# Nanobody mutations against a Desulfovibrio phage tail protein

The target, a phage tail protein from Desulfovibrio: MSKQYMQISLAQIEAIARDFAATQKDIEAAARRAVSKTSRWCGGLLVRMVARETGIQQKTLRPRLRIYTRGNHMTARVFFGASAIPLAGLNPRQTATGVVAGKVERRRAFIANNKADERQVYRRVSRERQPLAIQFAHIDKEVDFAVLNEVLPLLESRFYRIFEQELRWETRKK

The starting nanobody, numbered sequentially like the target: QVQLQESGGGLVQAGGSLRLSCAASGSLDKFDAVGWYRQAPGKQREFVAISSPYSTRYAGSVKGRFTISRDNAKNTVYLQMNSLEPEDTAVYYCNVYDFDGSYWGQGTQVTVSA

This is the structural model for those sequences.
């Protein structure tokens, strides 16, 4: 899992604001809202892209998204948990050769209940009946891909466009 | 909705240049950004370049060699590719972004021989 971020350019903020009769207070209000709106957009896009790449439903993925706003409201962090997902939670189907869940196929896997009578997807580690291995879908590569190739390329342009829209709103009728 | 059509791909030797074009069926001015992506055989589609009124960004592997530009009067996006390497071999896609999503072209093949 890689850490990526963007810093807001003060020079770019000032360049955009030059076309408006904006006070410093207007600029700060617009920037705060733009950070918030951009972070929500970023999270939404990330969920959609990971869903597309993995075949996993957005409702299963969305709980892994966390958005944190820092105290000054000029920063936000978008976190997406990339830990593996048990196949049992991905509507698994038993087939003649194994188990299929979304885009994931596990040959020689089988669906069975655990001791708590909860459905699980197992696979034998060897020819012996035990031990059994719970089967997972790994999503870390799809998350990294979506961040590097879908979210980050758009993040800067999206923020500055939203900032300009918010600044236009703040400066109307002035 | 907008339709995008790429052109200008082809076979070129390493060290050569190509200029890709992407004609849009409507105005490019309404979109947040325009961009180029590429997909090599057996690999995931990867970012190449993006341009907006506020900034231009390139993938590290192409920075200094590729230049994105556009002509809004012709509703066309360009990718000037210089100092081409065999690793640049891929299908190149242009795209545009608006608030609600993205629109993609059909792609054009670029092949760089050693």
């Amino acid at each position: 899992m890689s850490k990526q971020y963007m810093q807001i350019s003060l020079a770019q903020i000032e360049a955009i604001a030059r076309d408006f009769a904006a006070t410093q207070k207007d600029i700060e209000a617009a920037a705060r809202r733009a950070v918030s709106k951009t972070s929500r957009w970023c999270g939404g896009l990330l969920v959609r892209m990971v869903a597309r790449e993995t075949g996993i439903q957005q409702k299963t993925l969305r709980p892994r998204l966390r958005i944190y706003t820092r105290g000054n409201h000029m920063t936000a962090r978008v976190f997406f948990g990339a830990s593996a997902i048990p196949l049992a939670g991905l509507n698994p189907r038993q087939t003649a050769t194994g188990v299929v869940a979304g885009k994931v196929e596990r040959r020689r896997a089988f669906i069975a209940n655990n001791k708590a009578d909860e459905r699980q997807v197992y696979r034998r580690v060897s020819r012996e009946r035990q031990p059994l291995a719970i089967q997972f879908a790994h999503i870390d590569k799809e998350v990294d891909f979506a961040v590097l190739n879908e979210v980050l390329p758009l993040l800067e342009s999206r923020f500055y466009r939203i900032f300009e829209q918010e600044l236009r709103w703040e400066t109307r009728k002035k | 909705q907008v339709q995008l059509q790429e052109s200008g791909g082809g076979l070129v030797q390493a060290g050569g240049s190509l200029r890709l074009s992407c004609a849009a069926s409507g105005s490019l001015d309404k979109f947040d950004a325009v961009g180029w992506y590429r997909q090599a055989p057996g690999k995931q589609r990867e970012f190449v370049a993006i341009s907006s009124p506020y900034s231009t960004r390139y993938a590290g592997s192409v920075k200094g060699r590729f230049t994105i530009s556009r002509d809004n009067a012709k509703n066309t996006v360009y990718l000037q590719m210089n100092s081409l390497e065999p690793e640049d071999t891929a299908v190149y896609y242009c795209n545009v972004y608006d608030f609600d999503g993205s629109y993609w072209g059909q792609g054009t093949q670029v092949t760089v021989s050693a």

All structures and outcomes here are computed predictions, and none was checked by experiment.

## The CDR3 and CDR2 loops

Round 1 made Tyr97Phe in the binder's CDR3, where the tyrosine packed against target Leu154. Predicted binding was unchanged. Phenylalanine kept that contact, suggesting the hydroxyl mattered little at this stage.

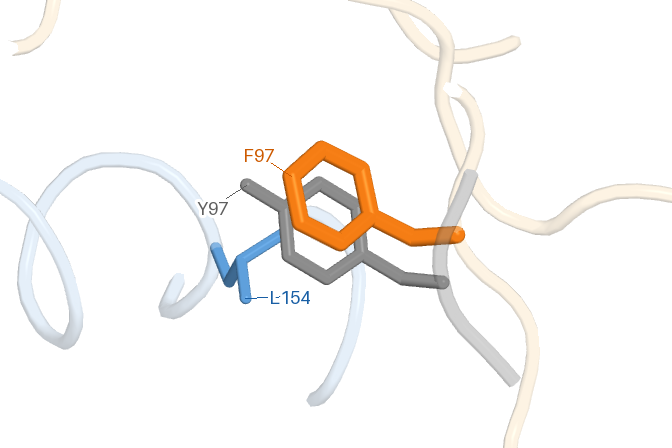
Tyr97Phe beside target Leu154, with the old side chain gray, the new one orange and target residues blue. Each close-up shows one of several predicted models, with close polar atoms joined by dashes; some don't hold up in repeat predictions, and the text doesn't count them.

Round 2 tried Tyr54Thr/Arg57Ala in CDR2. Tyr54 lay against target Ile16, Tyr160 and Arg161 and hydrogen-bonded to Glu164, while Arg57 grazed target Leu152 and Pro153. The pair brought a large predicted loss, and no reliable complex emerged. Removing the well-packed ring was the likelier cause, though neither mutation was tested alone.

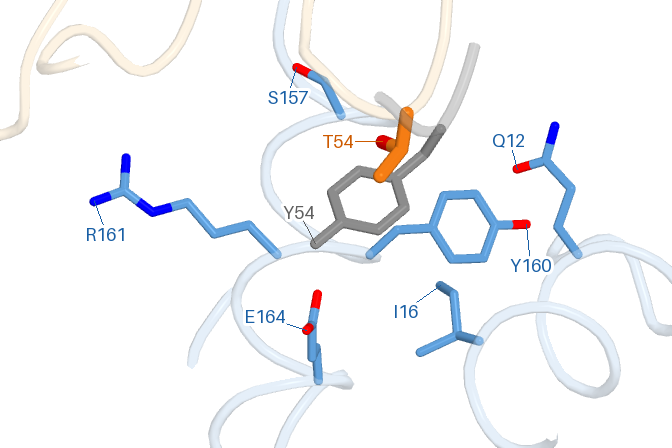
Tyr54Thr among target Ile16, Tyr160, Arg161 and Glu164.

Round 3 introduced Pro53Lys at a CDR2 position with no consistent target contact. It was predicted to bind better and became the baseline. The lysine formed a salt bridge with target Glu164, which probably outweighed the loss of a hydrogen bond from the binder's Phe99 backbone to target Arg158.

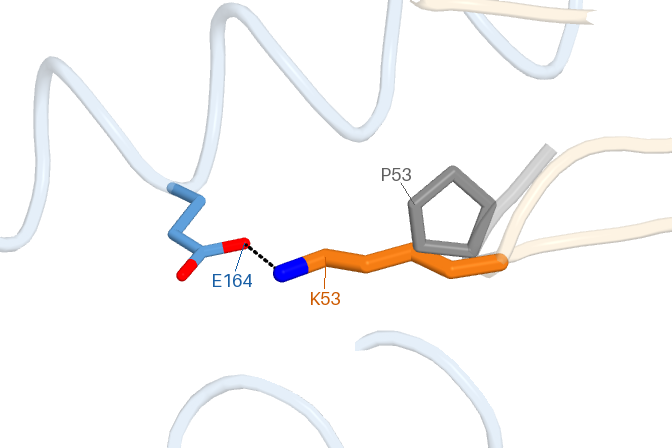
Pro53Lys with target Glu164.

## CDR1 and CDR3 along the target's arginines

Round 4 tested Asp32Gln/Ala33Trp in CDR1. Asp32 formed salt bridges with target Arg158 and Arg161, and Ala33 brushed target Leu154 and Ser157. This design ranked far lower, with no dependable binding pose. Losing the negative charge, forcing a bulky ring into a small space, or both could have been responsible.

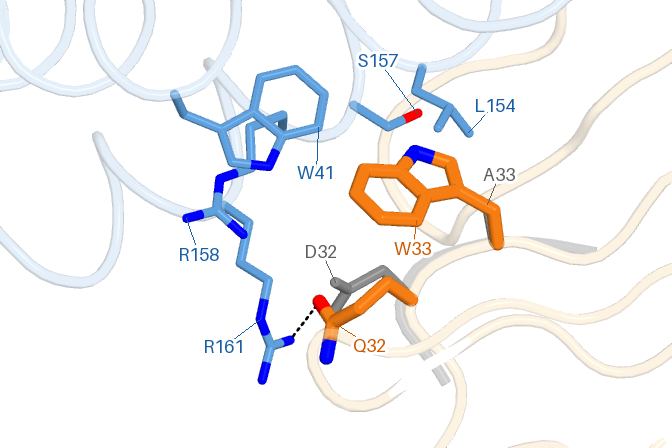
Asp32Gln/Ala33Trp near target Leu154, Ser157, Arg158 and Arg161.

Round 5 combined Ala33Gly/Phe99Gly, removing that same alanine's methyl group and a CDR3 ring that rested on target Arg158, Arg161, Ile162 and Gln165. The result was a predicted gain, and both mutations joined the baseline. The glycines made only glancing contacts, but CDR1 gained backbone hydrogen bonds, from Lys30 to target Arg161 and from Asp32 to target Ser157. Asp32 also packed against target Arg158. Trimming side chains may have let the loop settle closer, although the credit could not be divided.

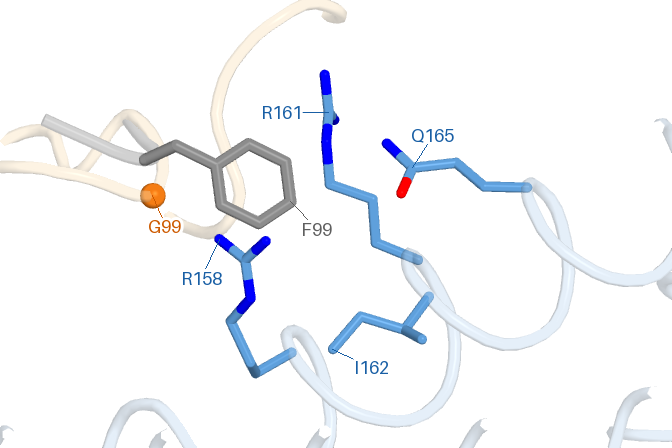
Phe99Gly beside target Arg158, Arg161, Ile162 and Gln165.

## Positions 97 and 57 and the surrounding loops

Round 6 made Tyr97Ile. By now the tyrosine hydrogen-bonded to target Trp41 and packed on both Trp41 and Leu154. The mutation was predicted to be harmful. Isoleucine scarcely reached Leu154, and the contacts CDR1 had just gained disappeared. A short, branched side chain apparently could not span the gap.

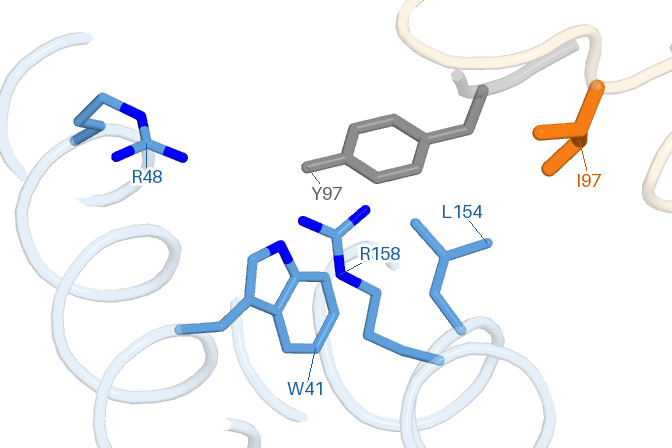
Tyr97Ile with target Trp41, Arg48, Leu154 and Arg158.

In round 7, Arg57Tyr replaced an arginine that now packed on target Leu152 and Pro153. The design ranked level with the baseline and was not kept. Tyrosine covered the same nonpolar patch, so the positive charge seemed dispensable.

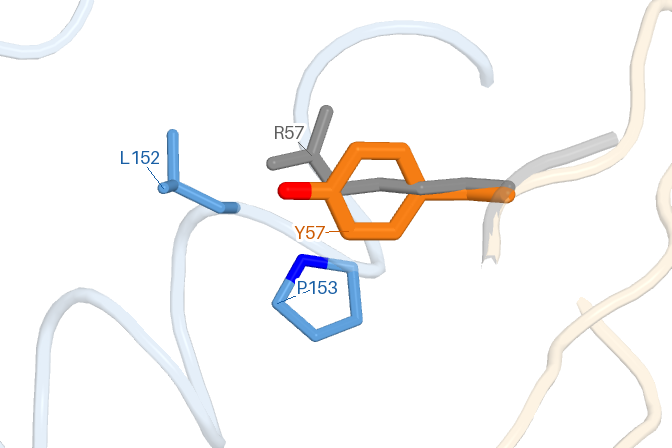
Arg57Tyr against target Leu152 and Pro153.

Round 8 brought Asp29Gly/Lys30Leu/Tyr54Arg/Asp98Asn. The backbones of Asp29 and Lys30 hydrogen-bonded to target Arg161, and Asp98 lightly touched target Arg158. Tyr54 held its earlier contacts plus a backbone hydrogen bond to target Gln12. Together the mutations were predicted to diminish binding sharply. Positions 29, 30 and 98 lost contact. Arg54 paired with target Glu164 but no longer packed on Arg161, and the binder's Lys53 lost its own bridge to Glu164. The new arginine may have displaced that lysine, while removing aspartates probably weakened attraction to the target's arginines.

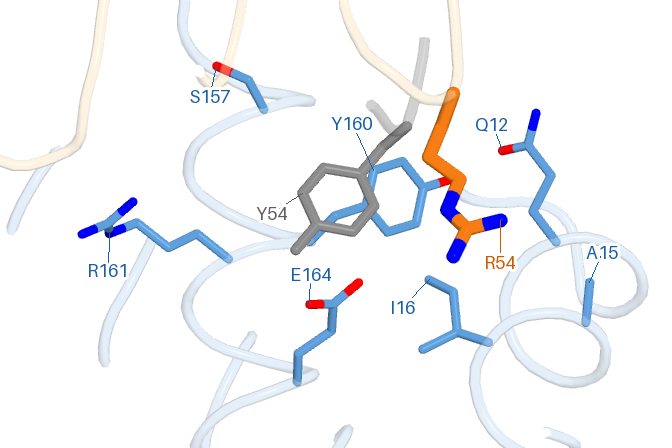
Tyr54Arg among target Gln12, Ile16, Tyr160, Arg161 and Glu164.

Round 9 tried Tyr97Arg, replacing the ring that touched target Trp41 and Leu154. Predicted binding held steady, and the baseline stayed. Arginine gave up Trp41 but still packed on Leu154 and formed a salt bridge with target Glu150, while the binder's Asp100 paired with target Arg48. These charge pairs plausibly offset the lost contacts, which included binder Ile50 on Leu154.

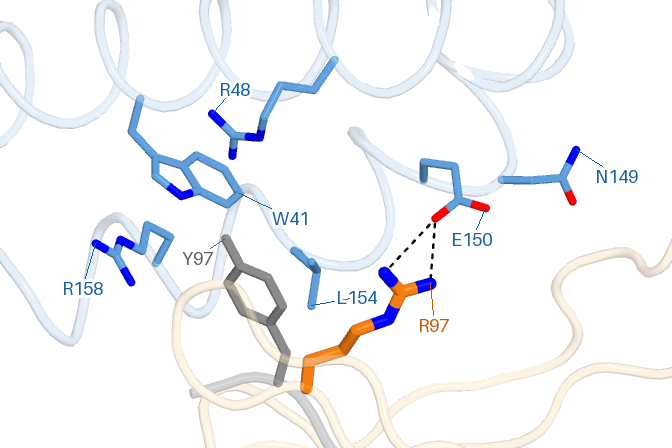
Tyr97Arg with target Trp41, Glu150 and Leu154.

Round 10 placed Arg57Trp where the arginine lay over target Leu152 and Pro153. It was predicted to be harmless but offered no gain. Tryptophan only skimmed those residues and target Glu156, so its extra surface seemed to go unused.

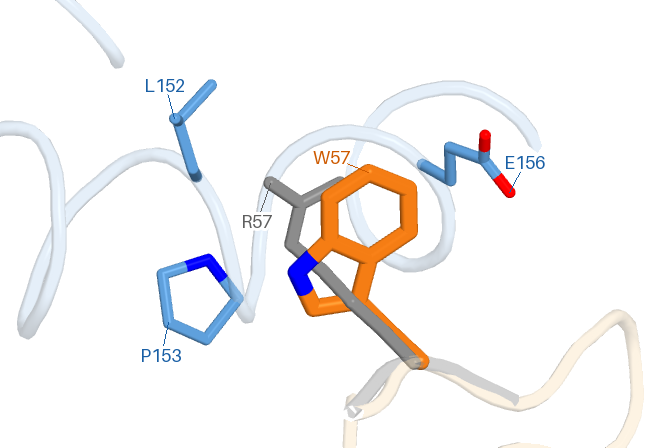
Arg57Trp near target Leu152, Pro153 and Glu156.

## CDR1 and CDR2 along the target helix

Round 11 tested Lys30Gln/Asp32Tyr/Tyr54Trp/Arg57Met. Lys30 and Asp32 engaged target Arg161, with Asp32 also holding Ser157 and Arg158. Tyr54 sat among target Ile16, Tyr160, Arg161 and Glu164, and Arg57 on target Leu152 and Pro153. The design was predicted to bind far worse and could not be placed reliably on the target. Since position 57 had tolerated other residues, suspicion fell mainly on the lost Asp32 charge and the larger ring at 54.

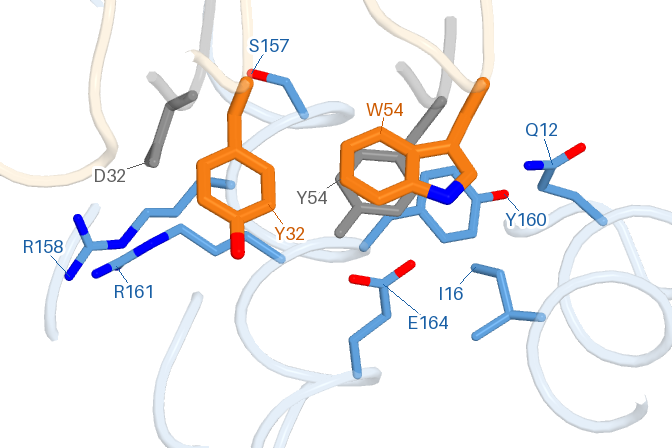
Tyr54Trp and Asp32Tyr with target Ile16, Arg158, Tyr160, Arg161 and Glu164.

Round 12 made Arg57Lys, shortening the side chain on target Leu152 and Pro153 while keeping its charge. The ranking barely moved, and the baseline stood. Lysine packed only on Pro153, and binder Tyr54 added packing on target Gln12 and Ser157. Position 57 again looked permissive.

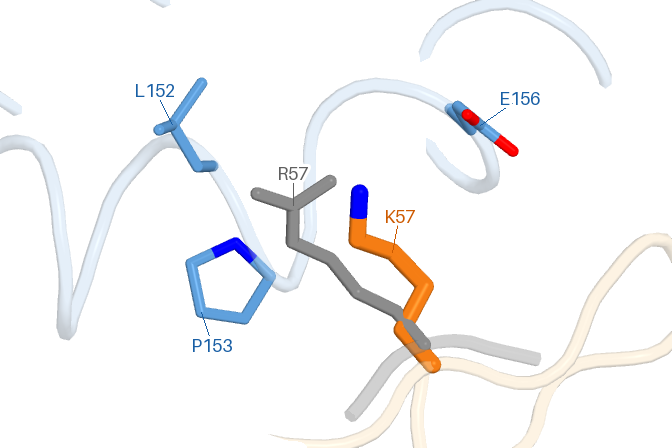
Arg57Lys beside target Leu152, Pro153 and Glu156.

Round 13 introduced Ser52Asn at a CDR2 serine that just reached target Ser157. A predicted loss followed. Asparagine packed against Ser157, but the binder lost Asp32's packing on target Arg158, Ile50's on Leu154 and Tyr97's hydrogen bond to Trp41. The larger side chain may have wedged the surfaces apart.

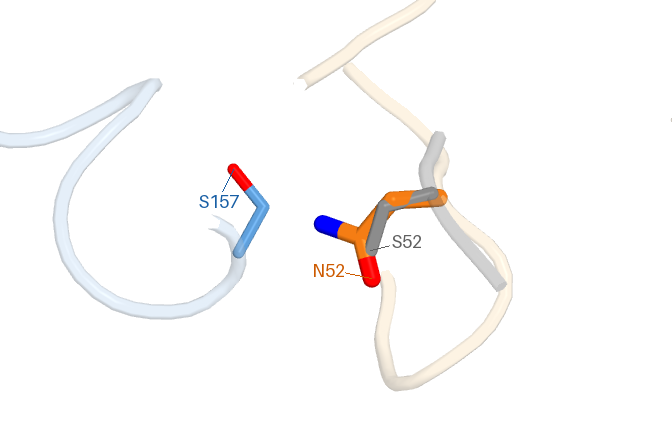
Ser52Asn next to target Ser157.

## Across the three loops

Round 14 combined Phe31Tyr/Lys53Asp/Tyr97Arg/Gly99Leu. Phe31 grazed target Arg161, Lys53 paired with target Glu164, Tyr97 lay on target Trp41 and Leu154, and Gly99 brushed Trp41 and Arg158. The combination ranked lower. Tyr31 made a backbone hydrogen bond to Arg161, Arg97 bridged to target Glu150 and Leu99 packed on Arg158, but Asp53 lost the Glu164 salt bridge. Given round 3, this charge reversal was a likely culprit, though renewed bulk at 99 could have contributed.

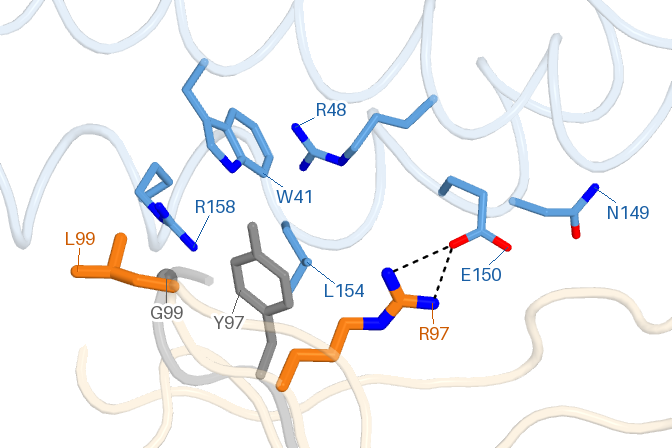
Tyr97Arg and Gly99Leu with target Trp41, Glu150, Leu154 and Arg158.

Round 15 combined Phe31Tyr/Val34Thr/Arg57Tyr/Tyr97Arg. Phe31 grazed target Arg161, Val34 had no steady contact, Arg57 covered target Leu152 and Pro153, and Tyr97 touched target Trp41 and Leu154. This set was predicted to boost binding and became the baseline. Arg97 packed on Leu154, bridged to target Glu150 and hydrogen-bonded to its backbone, while binder Asp100 paired with target Arg48. Contacts at 31, 34 and 57 were essentially unchanged, and binder Ile50 and Ser55 each gave up an interaction. Because Arg57Tyr and Tyr97Arg had each been neutral alone, no single mutation could be credited, and the contacts did not fully explain the gain.

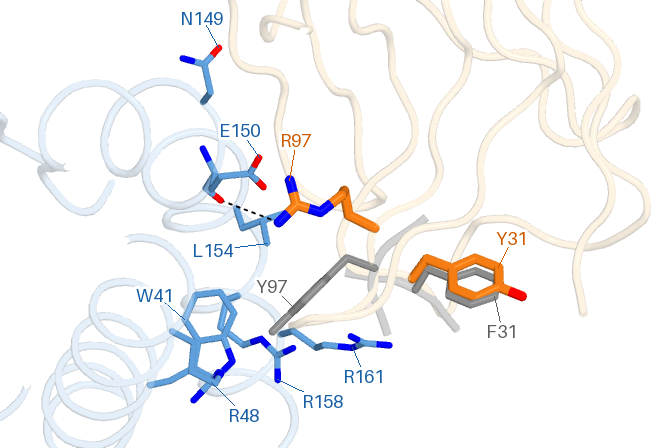
Tyr97Arg and Phe31Tyr with target Arg48, Glu150, Leu154 and Arg161.

## Position 98 and the start of CDR2

Round 16 made Asp98Tyr, removing what had become a salt bridge to target Arg161. Predicted binding was about the same, so the baseline remained. Tyr98 found no steady partner, and binder Asp32 lost its bridge to target Arg158. Binder Tyr31 replaced Lys30 in hydrogen-bonding to Arg161. The contacts left it unclear why these losses cost so little.

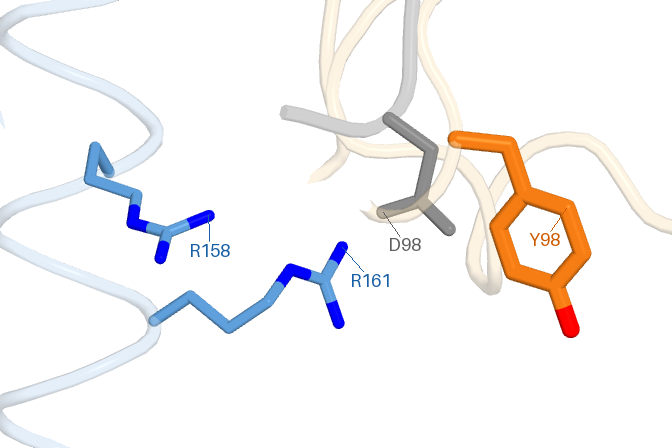
Asp98Tyr near target Arg158 and Arg161.

Round 17 tried Ile50Trp/Asp98Gln. Ile50 packed on target Pro153, and Asp98 paired with target Arg161. The predicted loss was large, with no trustworthy pose. As Asp98 had just proved replaceable, crowding by the tryptophan was the more probable cause.

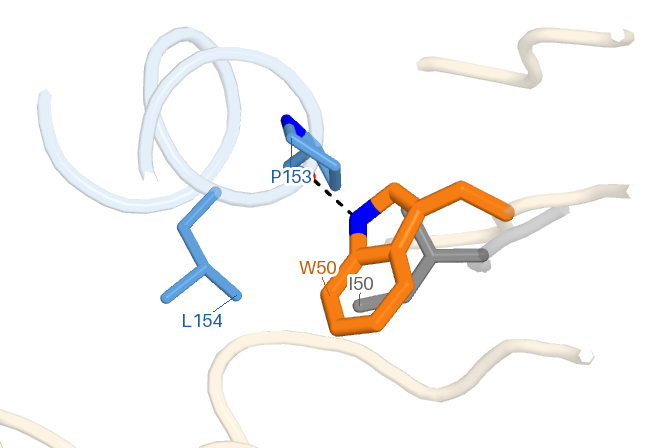
Ile50Trp beside target Pro153 and Leu154.

## What the target wants

The best design came from round 15. It carried Phe31Tyr/Ala33Gly/Val34Thr/Pro53Lys/Arg57Tyr/Tyr97Arg/Phe99Gly, ranked far higher than the start and had a confidently predicted interface.

Its sequence: QVQLQESGGGLVQAGGSLRLSCAASGSLDKYDGTGWYRQAPGKQREFVAISSKYSTYYAGSVKGRFTISRDNAKNTVYLQMNSLEPEDTAVYYCNVRDGDGSYWGQGTQVTVSA

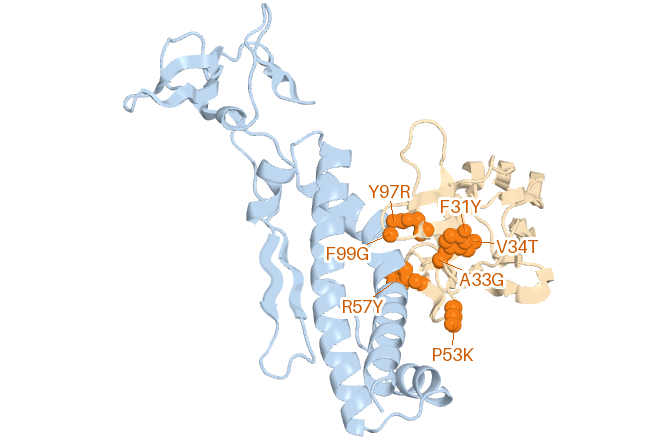
The final complex, with the target pale blue, the binder pale orange and side chains that differ from the start as orange spheres.

The predictions favored complementary charges along the target's helical surface: binder Asp32 facing Arg158 and Arg161, and binder Lys53 facing Glu164. They also favored keeping Tyr54 against target Ile16, Tyr160 and Arg161, although Asp32 and Tyr54 were only ever replaced alongside other residues. Position 97 needed enough reach to pack on target Leu154, from either an aromatic ring or an arginine that also paired with Glu150. The binder's framework residues Tyr37, Gln44 and Phe47, never mutated, held the region around target Phe145, Asn149 and Pro153.

Small residues were favored at binder position 52 and, as a pair, at 33 and 99, while 57 and 98 tolerated substitution. The predictions argued against isoleucine at 97 and asparagine at 52 and, less directly, against tryptophan at 33 or 50, an acid at 53, and giving up Asp32 or Tyr54.